# Reading a minibinder's interface with a head-tail adaptor protein

The target is a head-tail adaptor protein from Mycobacteriales. Its binding site spans a helix, strands and loops, mixing positively charged side chains with hydrophobic patches.

Target sequence: MIPKRLLPQKVTYAPYLGSGPEGDVYDDPITVPARVQFQNKLIRDNTGVEVISAATIYLQPQTTPPTVGTLVDLPDGTSRPVIAFALTVGARTTELLTVEVS

Starting binder, 77 residues with two helices: SKFLRMLQEIESDMYEMLQNMQDAIDENQIIADRDGDKKKKREALRRKKMVAEMFNKNAIIFDKLSDIIDKIEELIQ

The two are predicted to dock like this:
């Protein structure tokens, strides 16, 4: 699991709880340690479409990750929607949650 | 300790370098997966392979550094 000393920043998002009769339901926002890299890069989203990521967020694995469409509050004061996320399973620093936002 | 902070800064810089290499690997795979020009596909896969070899060598060094930092932090707690 990526050690917290490599995650010097913080991000805030509301975990998605599901769809209800009046639309999507989110939990109270949580603030977690993060490493945020602000750079435009070409990625493939979870459906295989080529899109531009404006920032990449590295997190420790989360029970409820920020799902696609979730707004993430970033250290620069912006809020950006998630366009992709992936859990990398591995030992030590290779186990992490990577989140791409637009 | 000043020495420990220096090691942690090197660890952080190496981590960023490794993530930049991973980005280059991924971007070249996207280019290689596009339909069309076989020459461009071969060039992208060659660049991907070159960066992946650099990534793997540096990842071994990074893991050793990260282990050393973990052990130092355990000893001083």

All structures and binding outcomes here are computed predictions, not laboratory measurements. Each design makes replacements in the binder and is compared with the parent sequence, meaning the best design so far.

## E27K and D33V

After E27K and D33V, does the binder bind more or less avidly?

Result: Apparently neither; predicted binding looks unchanged, so the parent sequence stays. In the first helix, neither E27 nor K27 makes steady contact. V33 rests against target R44, which D33 only grazes, but binder I30 loses that contact.

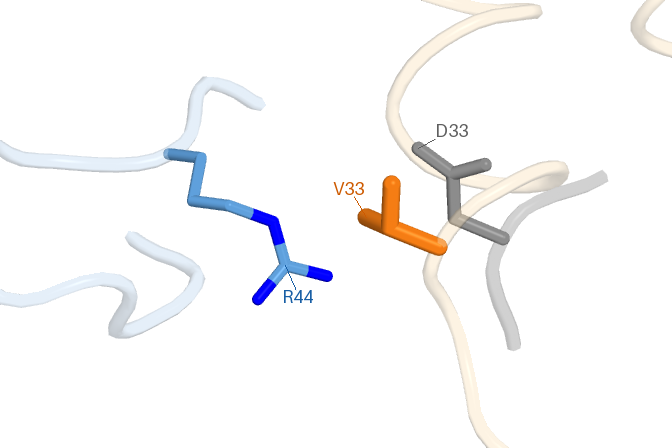
D33V beside target R44, with the old side chain gray, the new one orange and the target blue. The close-ups each come from a single predicted structure, whose polar contacts are dashed; a bond that most other predictions lack is treated as absent in the text.

## E16D and E73M

Are E16D and E73M favourable or unfavourable for binding?

Result: Favourable, as modelled, and both are kept. In the first helix, E16 only brushes target R35 and Q37, whereas the shorter D16 forms a salt bridge with R35. In the second, M73 gives up a bridge to target R5, while binder Q8 gains contact there. The new bridge may outweigh the lost one, though neither replacement is tested alone.

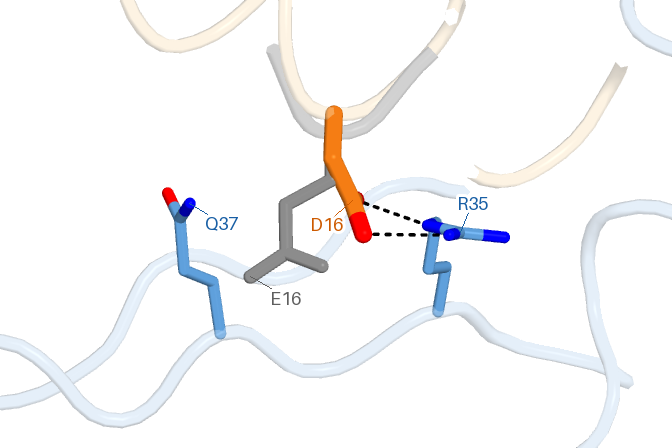
E16D beside target R35 and Q37.

## Y15I and N20D

Is binding enhanced by Y15I with N20D?

Result: No, predicted binding is greatly diminished, and both are dropped. Y15, in the first helix, lies against target I2, L6 and R35, while N20 hardly reaches target Q37 and Q39. The variant cannot be placed reliably, so blaming the lost aromatic ring is an inference.

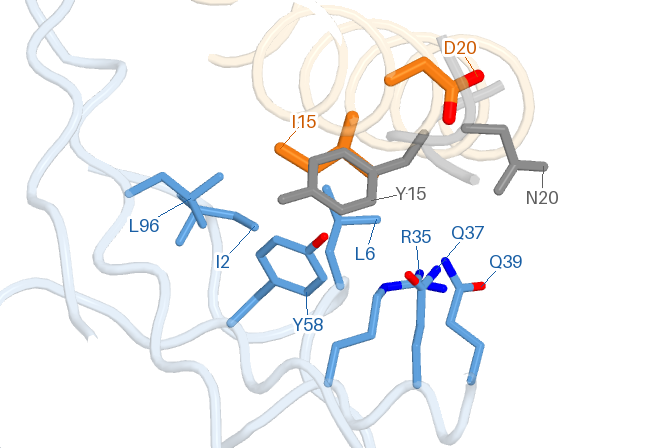
Y15I and N20D with target I2, L6, R35, Q37 and Q39.

## F62Y and D67S

After F62Y and D67S, is binding more or less avid?

Result: Neither, by prediction; the parent sequence stands. Either ring at second-helix position 62 merely skims target L6. S67 loses the salt bridge to target R92, while binder S66 gains a hydrogen bond to target R5, perhaps compensating.

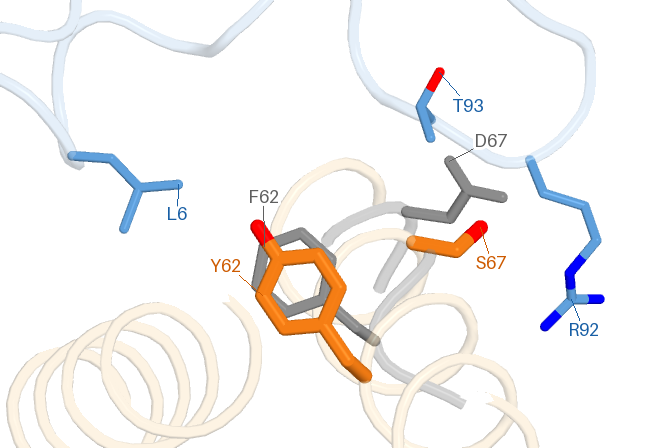
F62Y and D67S near target L6, R92 and T93.

## I30Q and I69V

Are I30Q and I69V favourable or unfavourable?

Result: Strongly unfavourable in the prediction; neither is kept. First-helix I30 nestles among target L42, I43, R44 and E50, and second-helix I69 meets target R5. No dependable arrangement emerges for the variant. Polar glutamine may suit the I30 site poorly, but this pair cannot separate the effects.

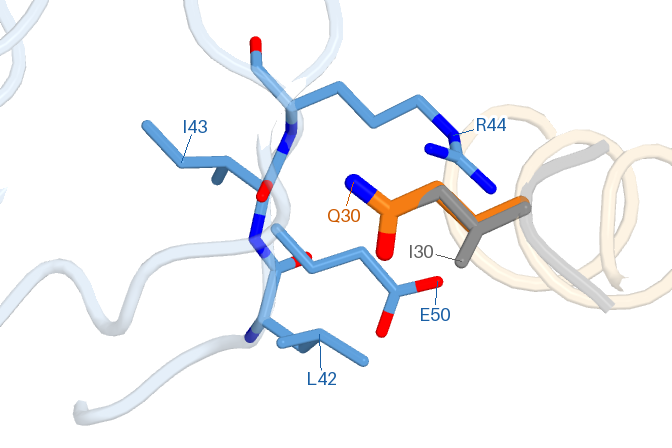
I30Q laid onto the earlier design's pose, with target L42, I43, R44 and E50.

## E27L and D63N

Is binding enhanced by E27L with D63N?

Result: Yes, computed binding is enhanced, and both join the parent sequence. Neither original side chain makes steady contact. Now L27 meets target L42, N63 in the second helix leans on target R92, and binder S66 gains a hydrogen bond to target R5. Pairing two leucines plausibly buries hydrophobic surface, although either replacement could contribute.

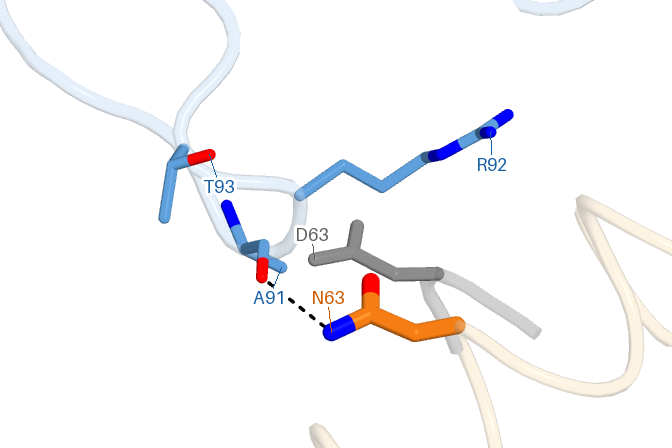
D63N beside target A91, R92 and T93.

## Q19M and F62Y

After Q19M and F62Y, does the binder hold more or less avidly?

Result: Predicted binding looks unchanged, and neither is retained. First-helix M19 keeps glutamine's packing against target Y58 without its hydrogen bond. The ring at 62 shifts from target A91 and R92 to L6, and binder N63 loses its R92 contact.

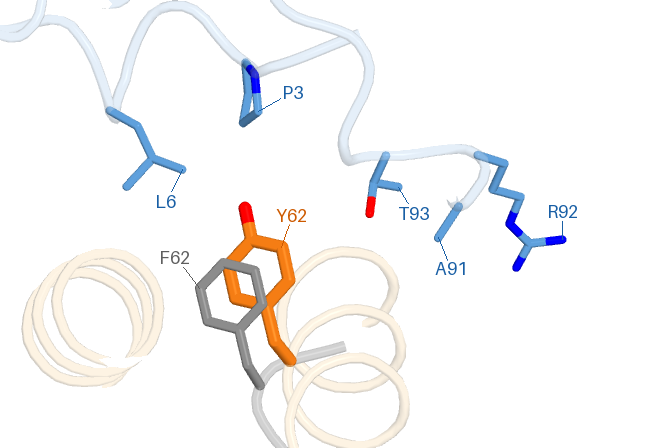
F62Y among target P3, L6, A91, R92 and T93.

## Y15F

Is Y15F favourable or unfavourable for binding?

Result: Favourable, as computed, and it carries forward. Without the hydroxyl, the ring keeps target I2, L6 and R35 and adds Y58 and L96, suggesting a better fit in a largely hydrophobic pocket. Binder F62 also gains target L6. The design improves despite losing hydrogen bonds from binder Q19 and S66 and packing from N63.

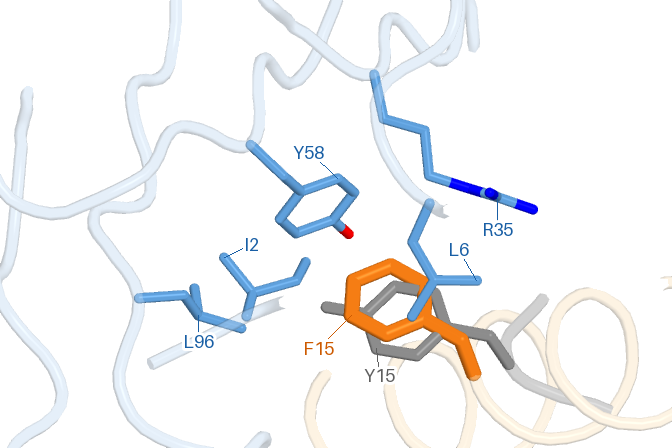
Y15F among target I2, L6, R35, Y58 and L96.

## E11D and I30Y

Is binding enhanced by E11D with I30Y?

Result: No, modelled binding falls sharply, and both are discarded. First-helix D11 retains the salt bridge to target R5 but loses packing against R5 and L6. Y30 hydrogen-bonds to target E50 yet leaves L42 and I43. Binder F15 and Q8 also lose target L6 and R5, respectively. Polar contacts seem unable to make up for this packing.

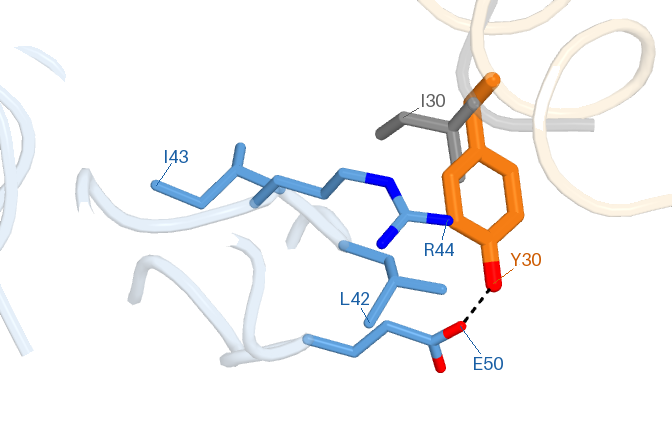
I30Y beside target L42, I43, R44 and E50.

## Q8L

After Q8L, is binding more or less avid?

Result: Apparently neither in the prediction, so Q8 stays. This first-helix glutamine rests on target R5, which leucine scarcely reaches, suggesting that the contact matters little.

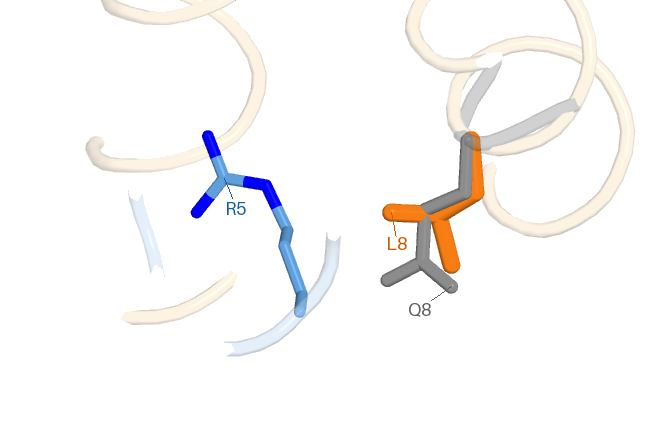
Q8L beside target R5.

## F15V

Is F15V favourable or unfavourable?

Result: Very unfavourable, as modelled; F15 stays. Valine keeps target L6 and R35 but loses I2, Y58 and L96, and binder Q8 leaves target R5. Though hydrophobic, valine is probably too small to fill the pocket.

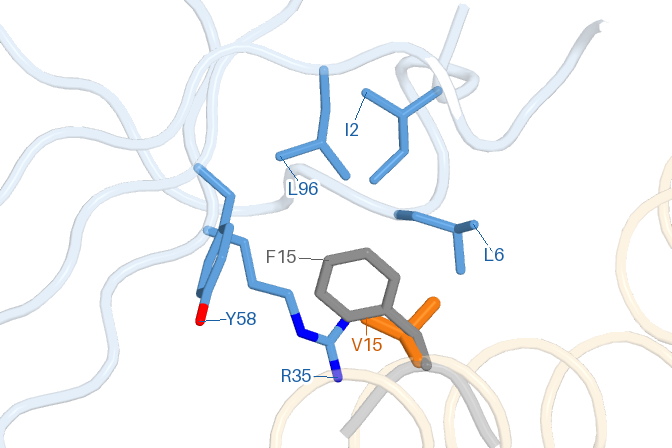
F15V among target I2, L6, R35, Y58 and L96.

## A44V and I69V

Is binding enhanced by A44V with I69V?

Result: No, predicted binding is essentially unaltered, and neither is adopted. Second-helix position 44 makes no steady contact either way, V69 still meets target R5, and binder D33 gains a salt bridge to target R44. This tolerance of V69 points to I30Q as the likelier cause of that earlier pair's decline.

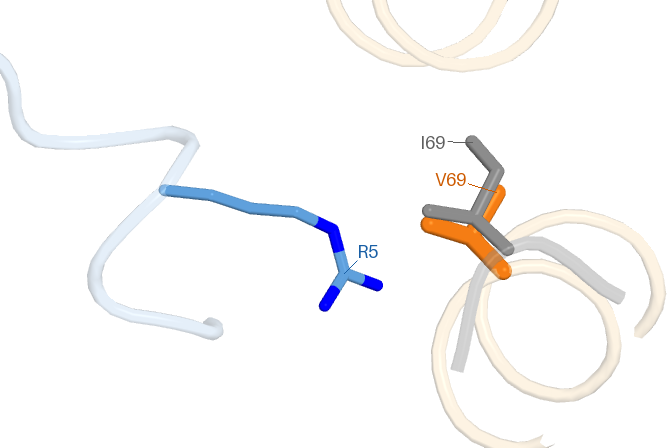
I69V beside target R5.

## F15V and I69L

After F15V and I69L, does the binder bind more or less avidly?

Result: Far less avidly, by prediction, so the parent sequence remains. V15 again loses target I2, Y58 and L96. At target R5, L69 makes only glancing contact and binder Q8 loses its packing, though S66 adds a hydrogen bond. F15V alone already produces a large decline.

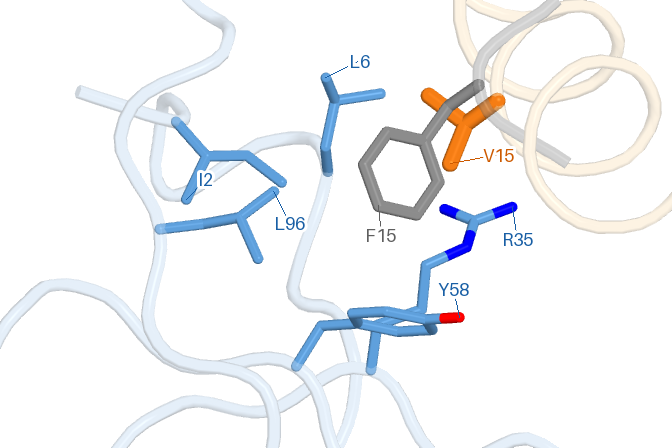
F15V with target I2, L6, R35, Y58 and L96.

## E11T and F15D

Are E11T and F15D favourable or unfavourable?

Result: Strongly unfavourable, as computed; neither is kept. The variant has no reliable placement, so its contacts are unknown. Threonine cannot reproduce E11's salt bridge to target R5, and aspartate would bring a charge into F15's mostly nonpolar pocket. Both may hurt.

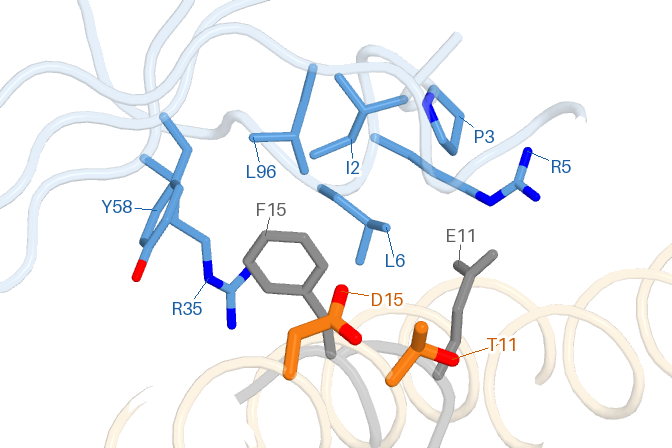
F15D and E11T laid onto the earlier design's pose, with target I2, R5, L6, R35, Y58 and L96.

## F15Y and D67L

Is binding enhanced by F15Y with D67L?

Result: No, predicted binding is diminished, and both are dropped. Y15 loses target Y58 and L96, binder F62 leaves target L6, and L67 trades the salt bridge to target R92 for packing. New hydrogen bonds from binder Q19, I30 and N63 apparently fail to compensate. This agrees with Y15F, although D67L may contribute.

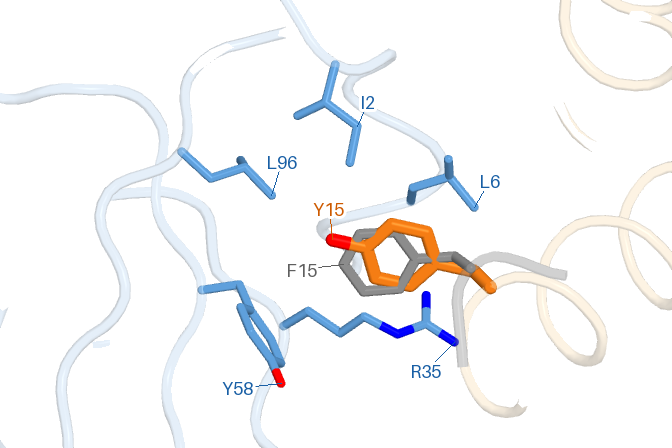
F15Y among target I2, L6, R35, Y58 and L96.

## F15M and D23S

After F15M and D23S, is binding more or less avid?

Result: Less avid, the prediction suggests; neither carries forward. Methionine keeps target I2, L6 and R35 but misses Y58 and L96. First-helix S23 offers target K41 a hydrogen bond in place of packing and a salt bridge. Either loss could matter.

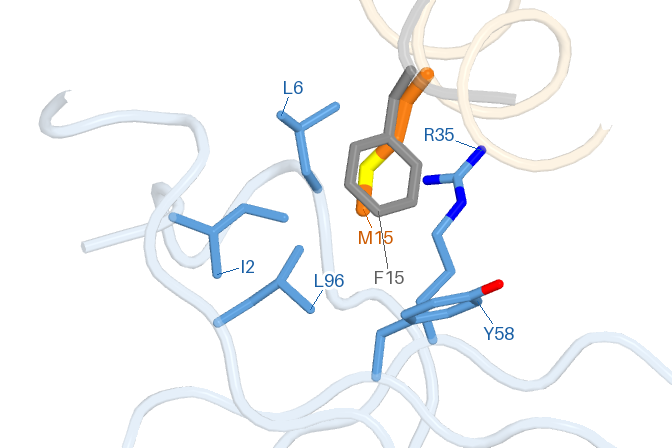
F15M among target I2, L6, R35, Y58 and L96.

## D67A and D70S

Are D67A and D70S favourable or unfavourable?

Result: Neither; the pair looks neutral as modelled, and the parent sequence stays. These second-helix replacements remove salt bridges to target R92 and R5, respectively, though S70 hydrogen-bonds to R5. Binder F15 also loses target L6. The contacts do not explain why this costs so little.

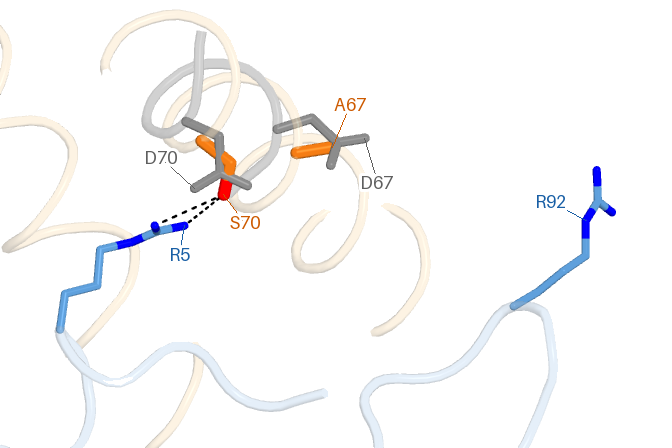
D70S and D67A beside target R5 and R92.

## What this target wants from a binder

The best design carries Y15F, E16D, E27L, D63N and E73M. It is predicted to bind far better than the start, with a confidently modelled interface.

Final sequence: SKFLRMLQEIESDMFDMLQNMQDAIDLNQIIADRDGDKKKKREALRRKKMVAEMFNKNAIIFNKLSDIIDKIMELIQ

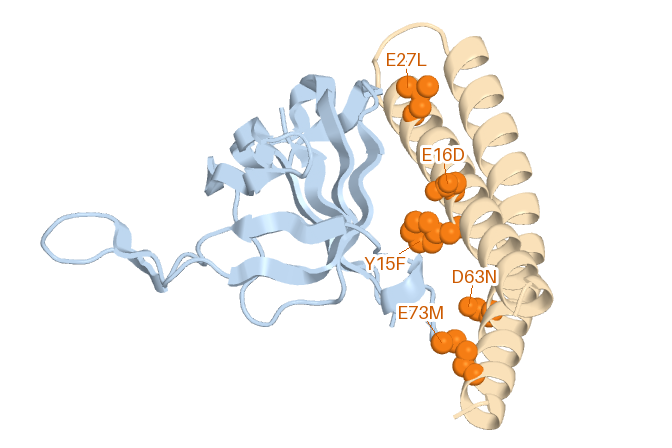
The final complex, with the target pale blue, the binder pale orange and side chains that differ from the start as orange spheres.

The predictions favour an interface carried mainly by the binder's first helix. The clearest preference is phenylalanine at 15, against target I2, L6, R35, Y58 and L96. Paired replacements suggest isoleucine at 30 and leucine at 27 near target L42. They also suggest acids facing the target's positive charges: glutamate at 11 for R5, and aspartates at 16 and 23 for R35 and K41.

Binder positions 8, 19, 62, 67, 69 and 70 appear more tolerant. The predictions disfavour designs with small or charged side chains at 15, polar or bulky ones at 30, or shorter ones at 11. Across these designs, added hydrogen bonds do not appear to repay lost packing at 15 and 30.